The surface this minibinder covers on Immunity MXAN-0049 protein domain-containing protein, from Enterobacteriaceae, is made of loops, strands and a short helical stretch. It mixes aromatic rings and methionines with charged side chains and exposed backbone.

The target's sequence: MYYRVTETYDDDLYTDATVINMEDVMSFRVTIPQKLGNSFPLLHLKLDSDLRPNDYFKSGPFVIVSSKMKAILESFNAEYEFFDVVITSDKTTYPKGDYFFAHLLCAIDFINKKQSIYKPYDSNDAFIEKVEKLIINERTLHGSPVAMLKNCFENITIYQDKLVEKLIKESVLGIEYEKLTSEI

The starting binder, 63 residues long: MSKFIKKLKELVDKGDNITEAELEAVLIVYGYTVDLKELEEGLSEDYKKYIKFLIEQLRKEAQ

A model of the two together, with the target as the first chain:
């Protein structure tokens, strides 16, 4: 069983950060599920407030996770590369080791196109523009803890139920979960 | 051209004359994806900078 995961926009939990060294990182293809490698530079973020950042948030194309969330993802063998970040606000610095850029390496064509409602982008049905109702073929995931939908312009990332249960149990902040319907 | 591409162009292009075909190439060639909530509420500056960089890369390769 799987859940779709998104960043929270709850006013009490929202983290707003900006990359301050974008020129150092923007030559890397950070939105493709392929290894970036050990040449990826230190990512620098600035917060818009002095509140502690969430355990999960996005800064542009970069997914940022706390060390707590990284440890949970690793315990499930989720297919991520993790890169060092430094996060600053006016009053506080979160040094390397507190947070990480989590680069997802797993993309799977898990959509059940027969039962889903979606808008194809092209006449050959090679790309999906958006998904109105997502039904998944759970077998295609082979028990993968985390995957993004392949060939879709809409970002759709899903987490396995056991991973979600652990994240909730550990009070990981900043994630919204939507339970999905699967074809058996 | 799709409403998705047109909406993305409206959010990103501030006088750079970015075309719908260039944005299509960013999505297909560079594998860029967008959260729908970002489209509804506006793209962050980091998203805009990244997309503009990818457009500049495409333009250079076309030379």
């Amino acid at each position: 069983m799987y859940y779709r995961v998104t960043e929270t926009y709850d006013d009490d939990l929202y983290t707003d950060a900006t990359v301050i060294n974008m020129e150092d990182v923007m030559s890397f293809r950070v939105t493709i599920p392929q290894k970036l490698g050990n040449s990826f530079p230190l990512l620098h973020l600035k917060l818009d407030s002095d509140l502690r950042p969430n355990d999960y948030f996005k800064s542009g194309p970069f997914v940022i996770v706390s060390s707590k969330m990284k440890a949970i993802l690793e315990s499930f063998n989720a297919e991520y590369e993790f890169f060092d970040v430094v996060i600053t606000s006016d009053k506080t610095t979160y040094p390397k080791g507190d947070y990480f850029f989590a680069h997802l390496l797993c993309a799977i064509d898990f959509i059940n196109k027969k039962q889903s409602i979606y808008k194809p982008y092209d006449s050959n049905d090679a790309f999906i523009e958006k998904v109105e109702k997502l039904i998944i073929n759970e077998r295609t995931l082979h028990g993968s803890p985390v995957a993004m939908l392949k060939n879709c312009f809409e970002n759709i990332t899903i987490y396995q139920d056991k991973l979600v249960e652990k994240l909730i149990k550990e009070s990981v902040l900043g994630i919204e979960y939507e339970k999905l319907t699967s074809e058996i | 051209m799709s409403k998705f591409i047109k909406k993305l162009k409206e959010l990103v292009d501030k006088g750079d004359n970015i075309t719908e075909a260039e944005l299509e190439a960013v999505l297909i060639v560079y594998g860029y994806t967008v959260d729908l909530k970002e489209l509804e509420e506006g793209l962050s500056e980091d998203y805009k900078k990244y997309i503009k960089f990818l457009i500049e890369q495409l333009r250079k390769e076309a030379q």

Every structure and binding outcome here is predicted by computer, not measured. Each step edits the working design, the best variant so far. Edits and positions refer to the binder, while the residues they touch belong to the target.

What happens with L to A at position 36 and K to R at position 37, which rest against the target's E154 and Y9 respectively? Little change is expected, so the working design stays. The alanine hardly reaches E154 while the arginine keeps Y9, suggesting that the leucine's contact matters little.

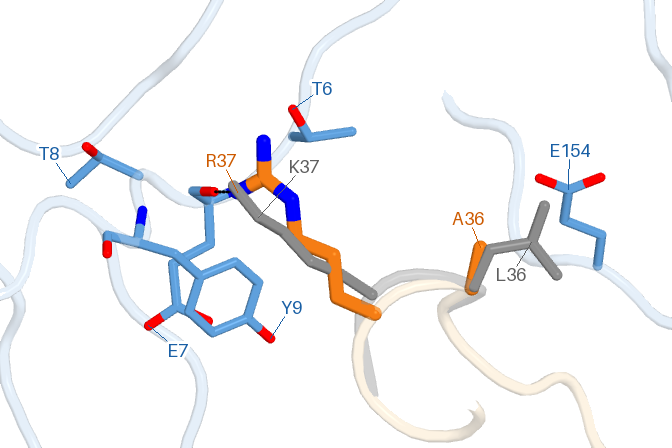
Edits L to A at position 36 and K to R at position 37 near Y9 and E154, with old side chains gray, new ones orange and target residues blue. Throughout, dashed lines are the polar contacts of just the one model drawn; the description keeps to bonds found in a majority of the models.

How about L to I at positions 27 and 36, with D to L at position 35? The leucines touch F153 and E154, and the aspartate forms a salt bridge with K58. This step is expected to hurt. No reliable complex emerges, possibly in part because leucine cannot pair with K58's charge.

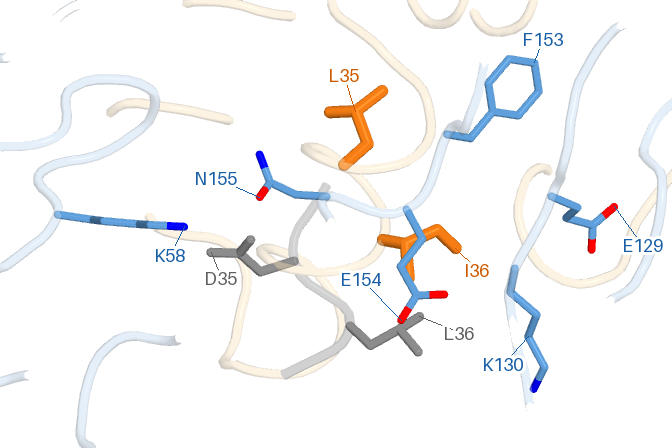
D to L at position 35 and L to I at position 36, overlaid on the earlier pose near K58 and E154.

What follows from F to L at position 4, L to F at position 27 and F to G at position 53? The originals touch E129 and F153, F153 alone, and M26 and S27, respectively. Predicted binding stays about level. Both new hydrophobic side chains meet F153, which seems to accept either shape, while the glycine only grazes M26.

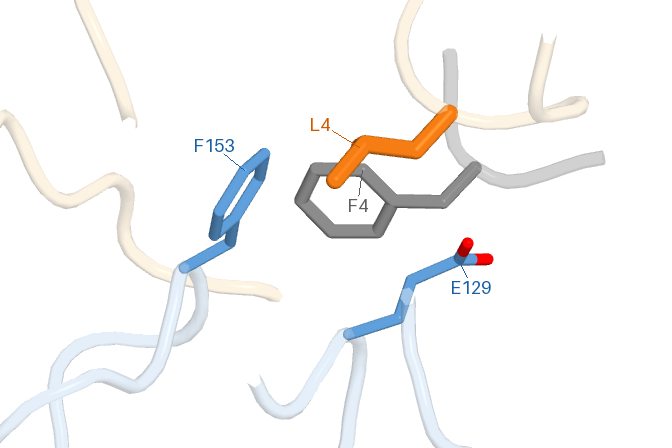
F to L at position 4, beside the target's E129 and F153.

What does Y to L at position 32 do, where the tyrosine lies in a loop against T31? It is expected to help greatly, and it enters the working design. The leucine only brushes T31 and F153. Elsewhere, the binder's Y50 picks up M22, while its D46 and Y47 lose hydrogen bonds. These contacts do not explain the gain, though a smaller side chain may let the loop settle more easily.

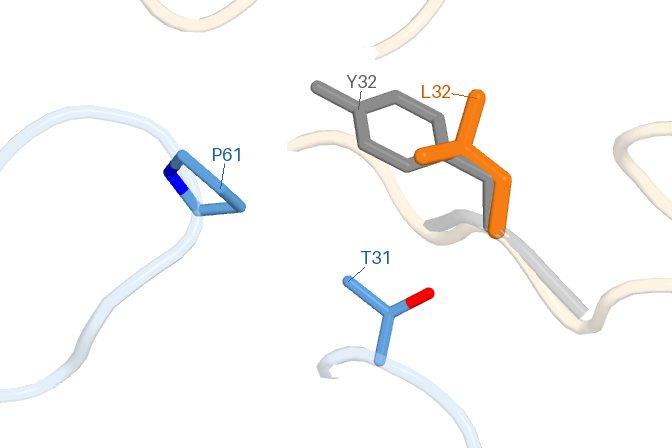
Y to L at position 32, near the target's T31 and P61.

What about F to R at position 4, I to E at position 28 and T to Q at position 33? The first two lie against F153, and the threonine hydrogen-bonds to N155. Together they are expected to hurt badly. The binder's placement becomes uncertain, perhaps because charges suit an aromatic patch poorly.

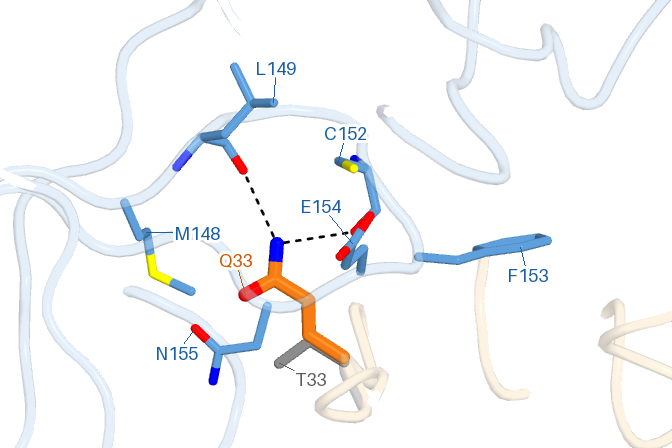
T to Q at position 33, near the target's F153 and N155.

How do L to M at position 27 and Y to K at position 30 fare, in a helix where they meet F153 and R29? A large loss is expected, with no dependable binding pose. Putting lysine near the positive R29 may contribute.

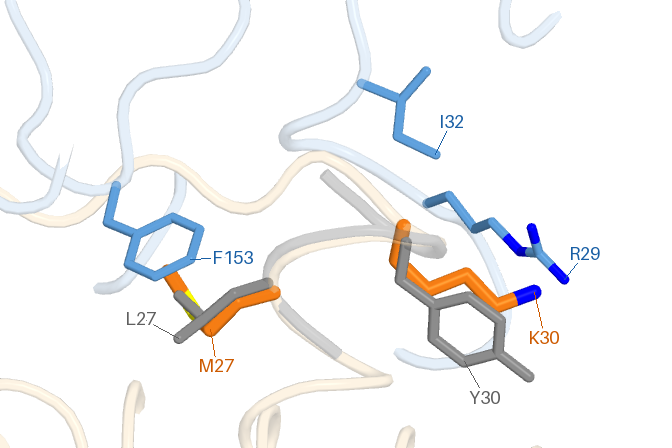
L to M at position 27 and Y to K at position 30, overlaid on the earlier pose near F153 and R29.

Does I to R at position 5, which leans on Y121, make a difference? It is expected to hurt. The arginine keeps Y121 and adds a salt bridge to E129, but the binder's S2 slips off Y121. The new charge pair apparently cannot make up for losing a compact hydrophobic side chain.

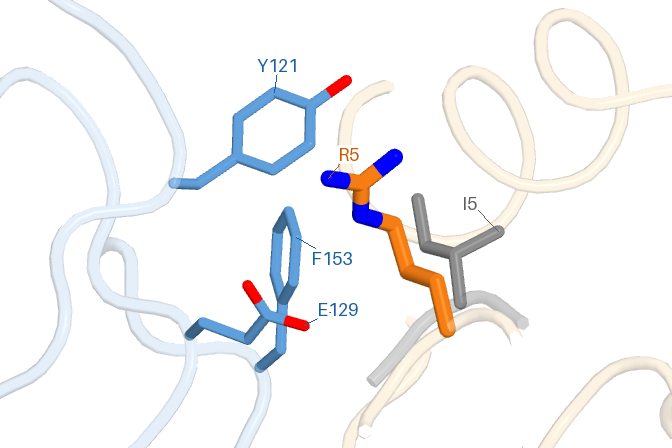
I to R at position 5, beside the target's Y121 and E129.

And L to F at position 36, next to E154? The edit is expected to hurt. The ring touches K130 as well as E154, and a rigid aromatic group probably suits these charged neighbors poorly.

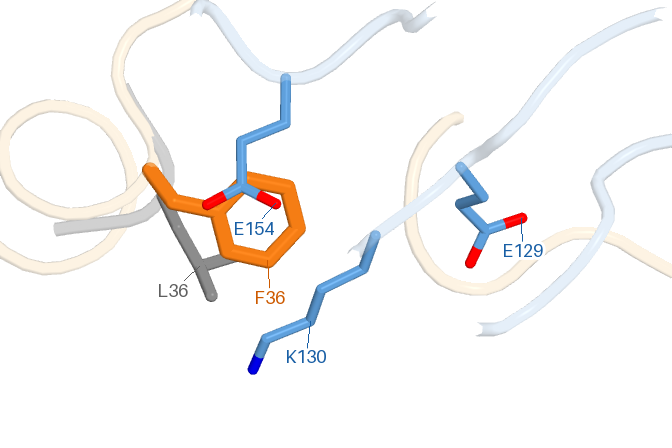
L to F at position 36, beside the target's K130 and E154.

What comes of S to N at position 2, I to M at position 28 and D to F at position 46? The serine hydrogen-bonds to E129, the isoleucine meets F127 and F153, and the aspartate bonds to V19's backbone. The set is expected to hurt considerably. The methionine adds Y121 and the phenylalanine spreads across the patch around M22, but both hydrogen bonds vanish, which may outweigh the extra packing.

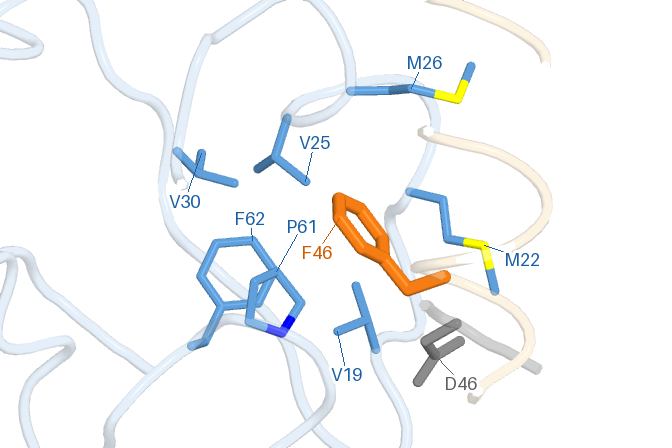
D to F at position 46, among the target's V19, M22, M26 and P61.

Where do I to M at position 5, V to T at position 34 and F to W at position 53 lead? The isoleucine touches Y121, the valine pairs backbones with F153 and N155, and the phenylalanine covers M26 and S27. Predicted binding suffers greatly. Without a trustworthy pose, the cause stays open.

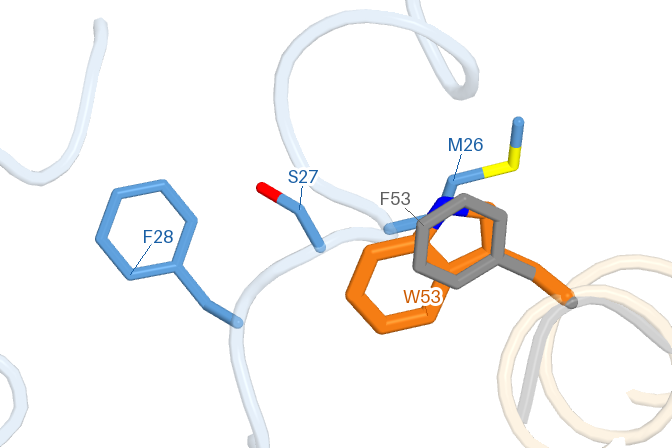
F to W at position 53, overlaid on the earlier pose near M26 and S27.

What of L to I at position 27, T to L at position 33 and D to T at position 46? The first touches F153, and the others hydrogen-bond to N155 and V19. This step is expected to hurt severely. The F153 contact and V19 bond survive, but position 33 loses its bond and the binder's I5 leaves Y121. Those losses may matter more than the bonds gained elsewhere.

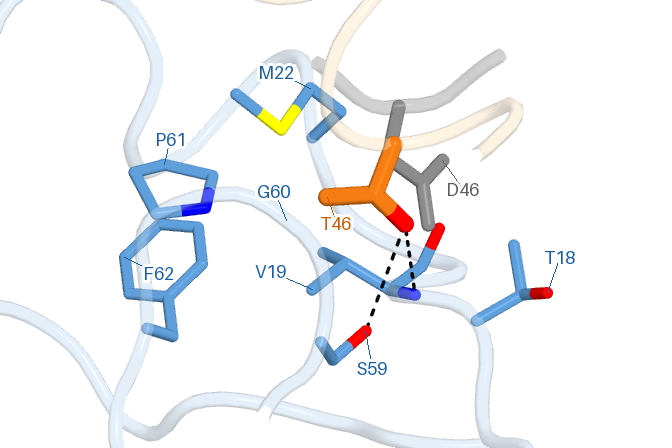
D to T at position 46, near the target's V19 and S59.

Do F to M at position 4, against E129 and F153, and L to M at position 36, against E154, shift anything? The expected effect is about neutral, and neither is kept. Both methionines retain those partners, the first adding a backbone hydrogen bond to E129, so a flexible hydrophobic chain seems an adequate substitute.

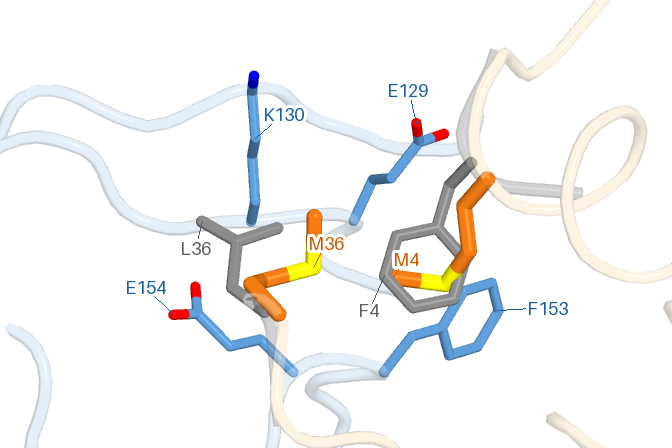
F to M at position 4 and L to M at position 36, near E129, F153 and E154.

What if three residues touching Y121 change, with S to Y at position 2, I to W at position 5 and E to V at position 24? That is expected to hurt a great deal. The tryptophan reaches F153, but hydrogen bonds from position 2 to E129 and position 24 to Y121 disappear. Bulkier side chains may fit this corner badly.

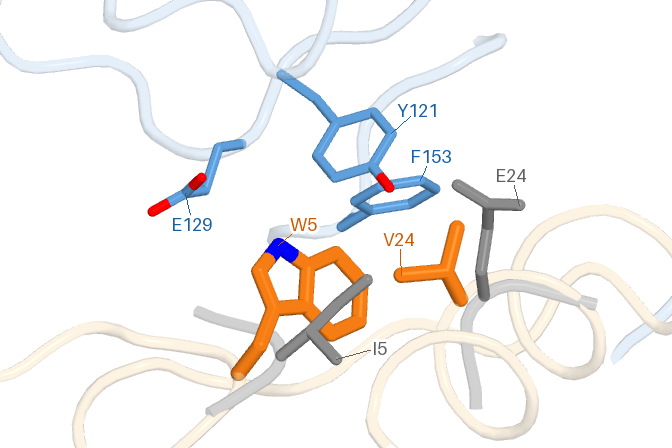
I to W at position 5 and E to V at position 24, around the target's Y121.

How does the binder take E to Y at position 24, I to Y at position 28 and D to I at position 46? The acids hydrogen-bond to Y121 and V19, and the isoleucine sits on F127 and F153. Expected binding drops sharply, and no convincing pose remains. Crowding or lost hydrogen bonds could be responsible.

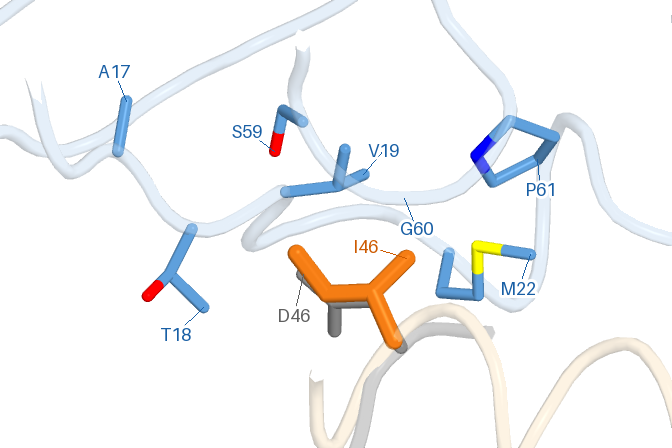
D to I at position 46, near the target's T18, V19 and S59.

What is the effect of L to K at position 36, beside E154, with Y to F at position 47, on G60 and P61? The pair is expected to help, and both join the working design. The phenylalanine keeps the same partners, the lysine scarcely meets E154, and the binder's D46 gains T18. A positive charge may suit the nearby acids, though neither edit is tested alone.

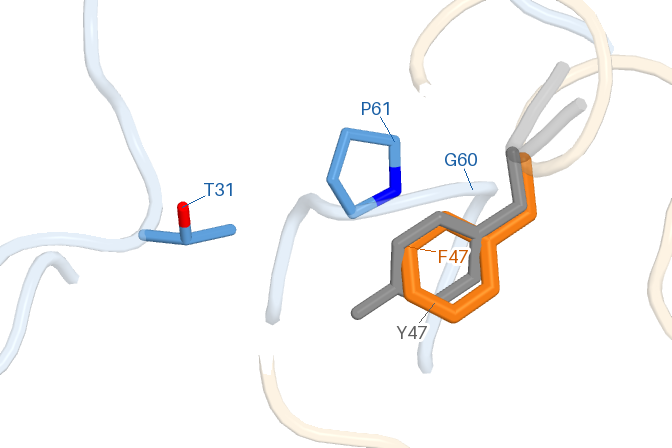
Y to F at position 47, beside the target's G60 and P61.

What about G to H at position 31, D to Y at position 35 and K to M at position 49? The glycine skims T31 and I32, the aspartate pairs with K58, and the lysine has no consistent partner. These edits are expected to hurt greatly. The binder cannot be placed reliably, perhaps because its loop loses both flexibility and a salt bridge.

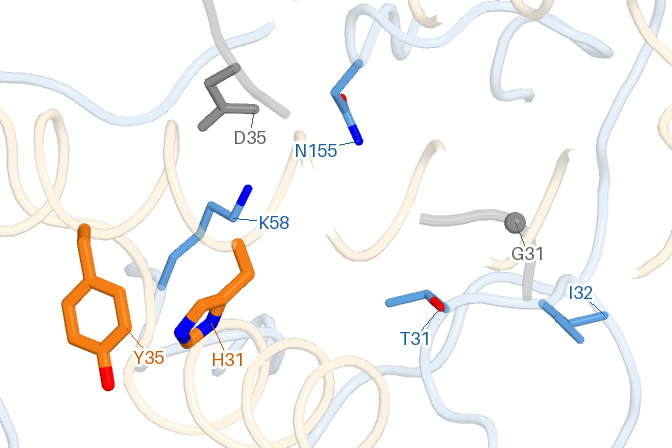
G to H at position 31 and D to Y at position 35, overlaid on the earlier pose near T31, I32 and K58.

Does E to K at position 24 matter, given the glutamate's hydrogen bond to Y121? It is expected to make little difference and is not kept. The lysine still lies against Y121 without that bond, suggesting the bond is dispensable.

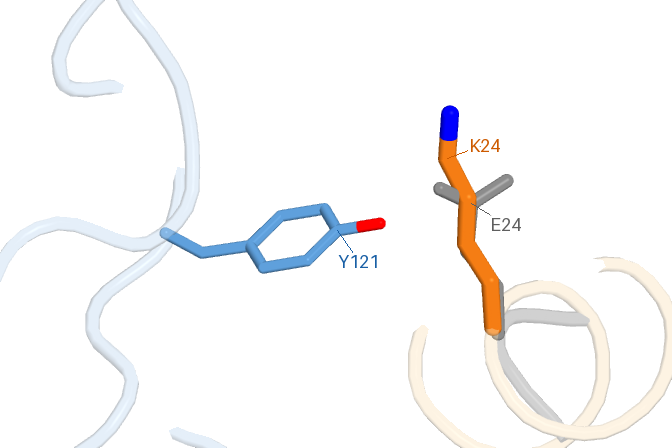
E to K at position 24, beside the target's Y121.

What happens with K to E at position 3, F to M at position 47 and Y to A at position 50? The lysine grazes K119 and E129, and the phenylalanine covers G60 and P61. The tyrosine touches M26, V30 and P61 and hydrogen-bonds to the backbone of F28 and V30. The combination is expected to help, and becomes the working design. The methionine keeps G60, and the alanine keeps M26 and P61. The binder's F53 and L54 now reach E23 and M26 respectively, and its D46 bonds to S59, so removing two rings may let this helix sit closer.

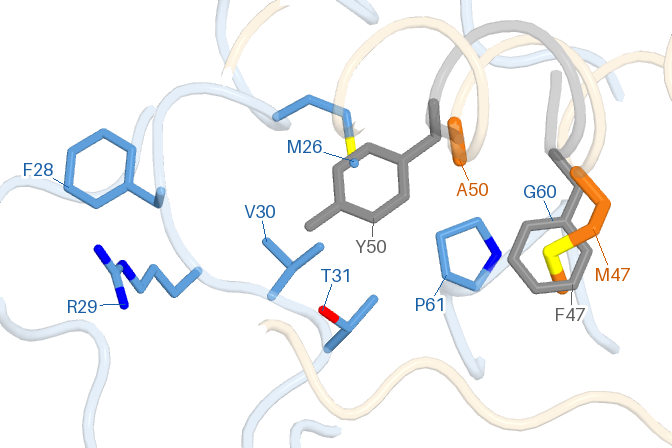
F to M at position 47 and Y to A at position 50, near M26, V30, G60 and P61.

That design is the best overall and is predicted to bind far better than the start, with a confidently modelled interface. It differs from the starting binder at E3, L32, K36, M47 and A50.

Its sequence: MSEFIKKLKELVDKGDNITEAELEAVLIVYGLTVDKKELEEGLSEDMKKAIKFLIEQLRKEAQ

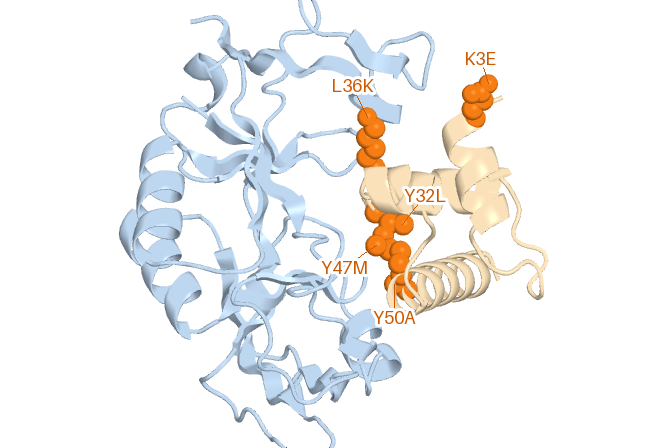
The final complex, with the target pale blue, the binder pale orange and side chains that differ from the start as orange spheres.

For this target, the predictions favor hydrophobic side chains at binder positions 4, 5, 27 and 28, against the target's Y121, F127 and F153, with serine at position 2 bonding to E129. In the central loop, they favor threonine at 33 bonding to N155, backbone pairing at 34 and aspartate at 35 facing K58. Leucine over tyrosine at 32 is the clearest single gain. Lysine at 36 pairs with the target's E132 in the final model. Along the last helix, the favored arrangement has aspartate at 46 bonding to V19 and S59, methionine at 47, alanine at 50, and hydrophobic residues at 53 and 54 on M26.

The predictions argue against arginine at position 5 and phenylalanine at 36. Less certainly, because the edits come in groups, they also disfavor charges at 4 and 28, and trading the polar side chains at 33, 35 and 46 for hydrophobic bulk.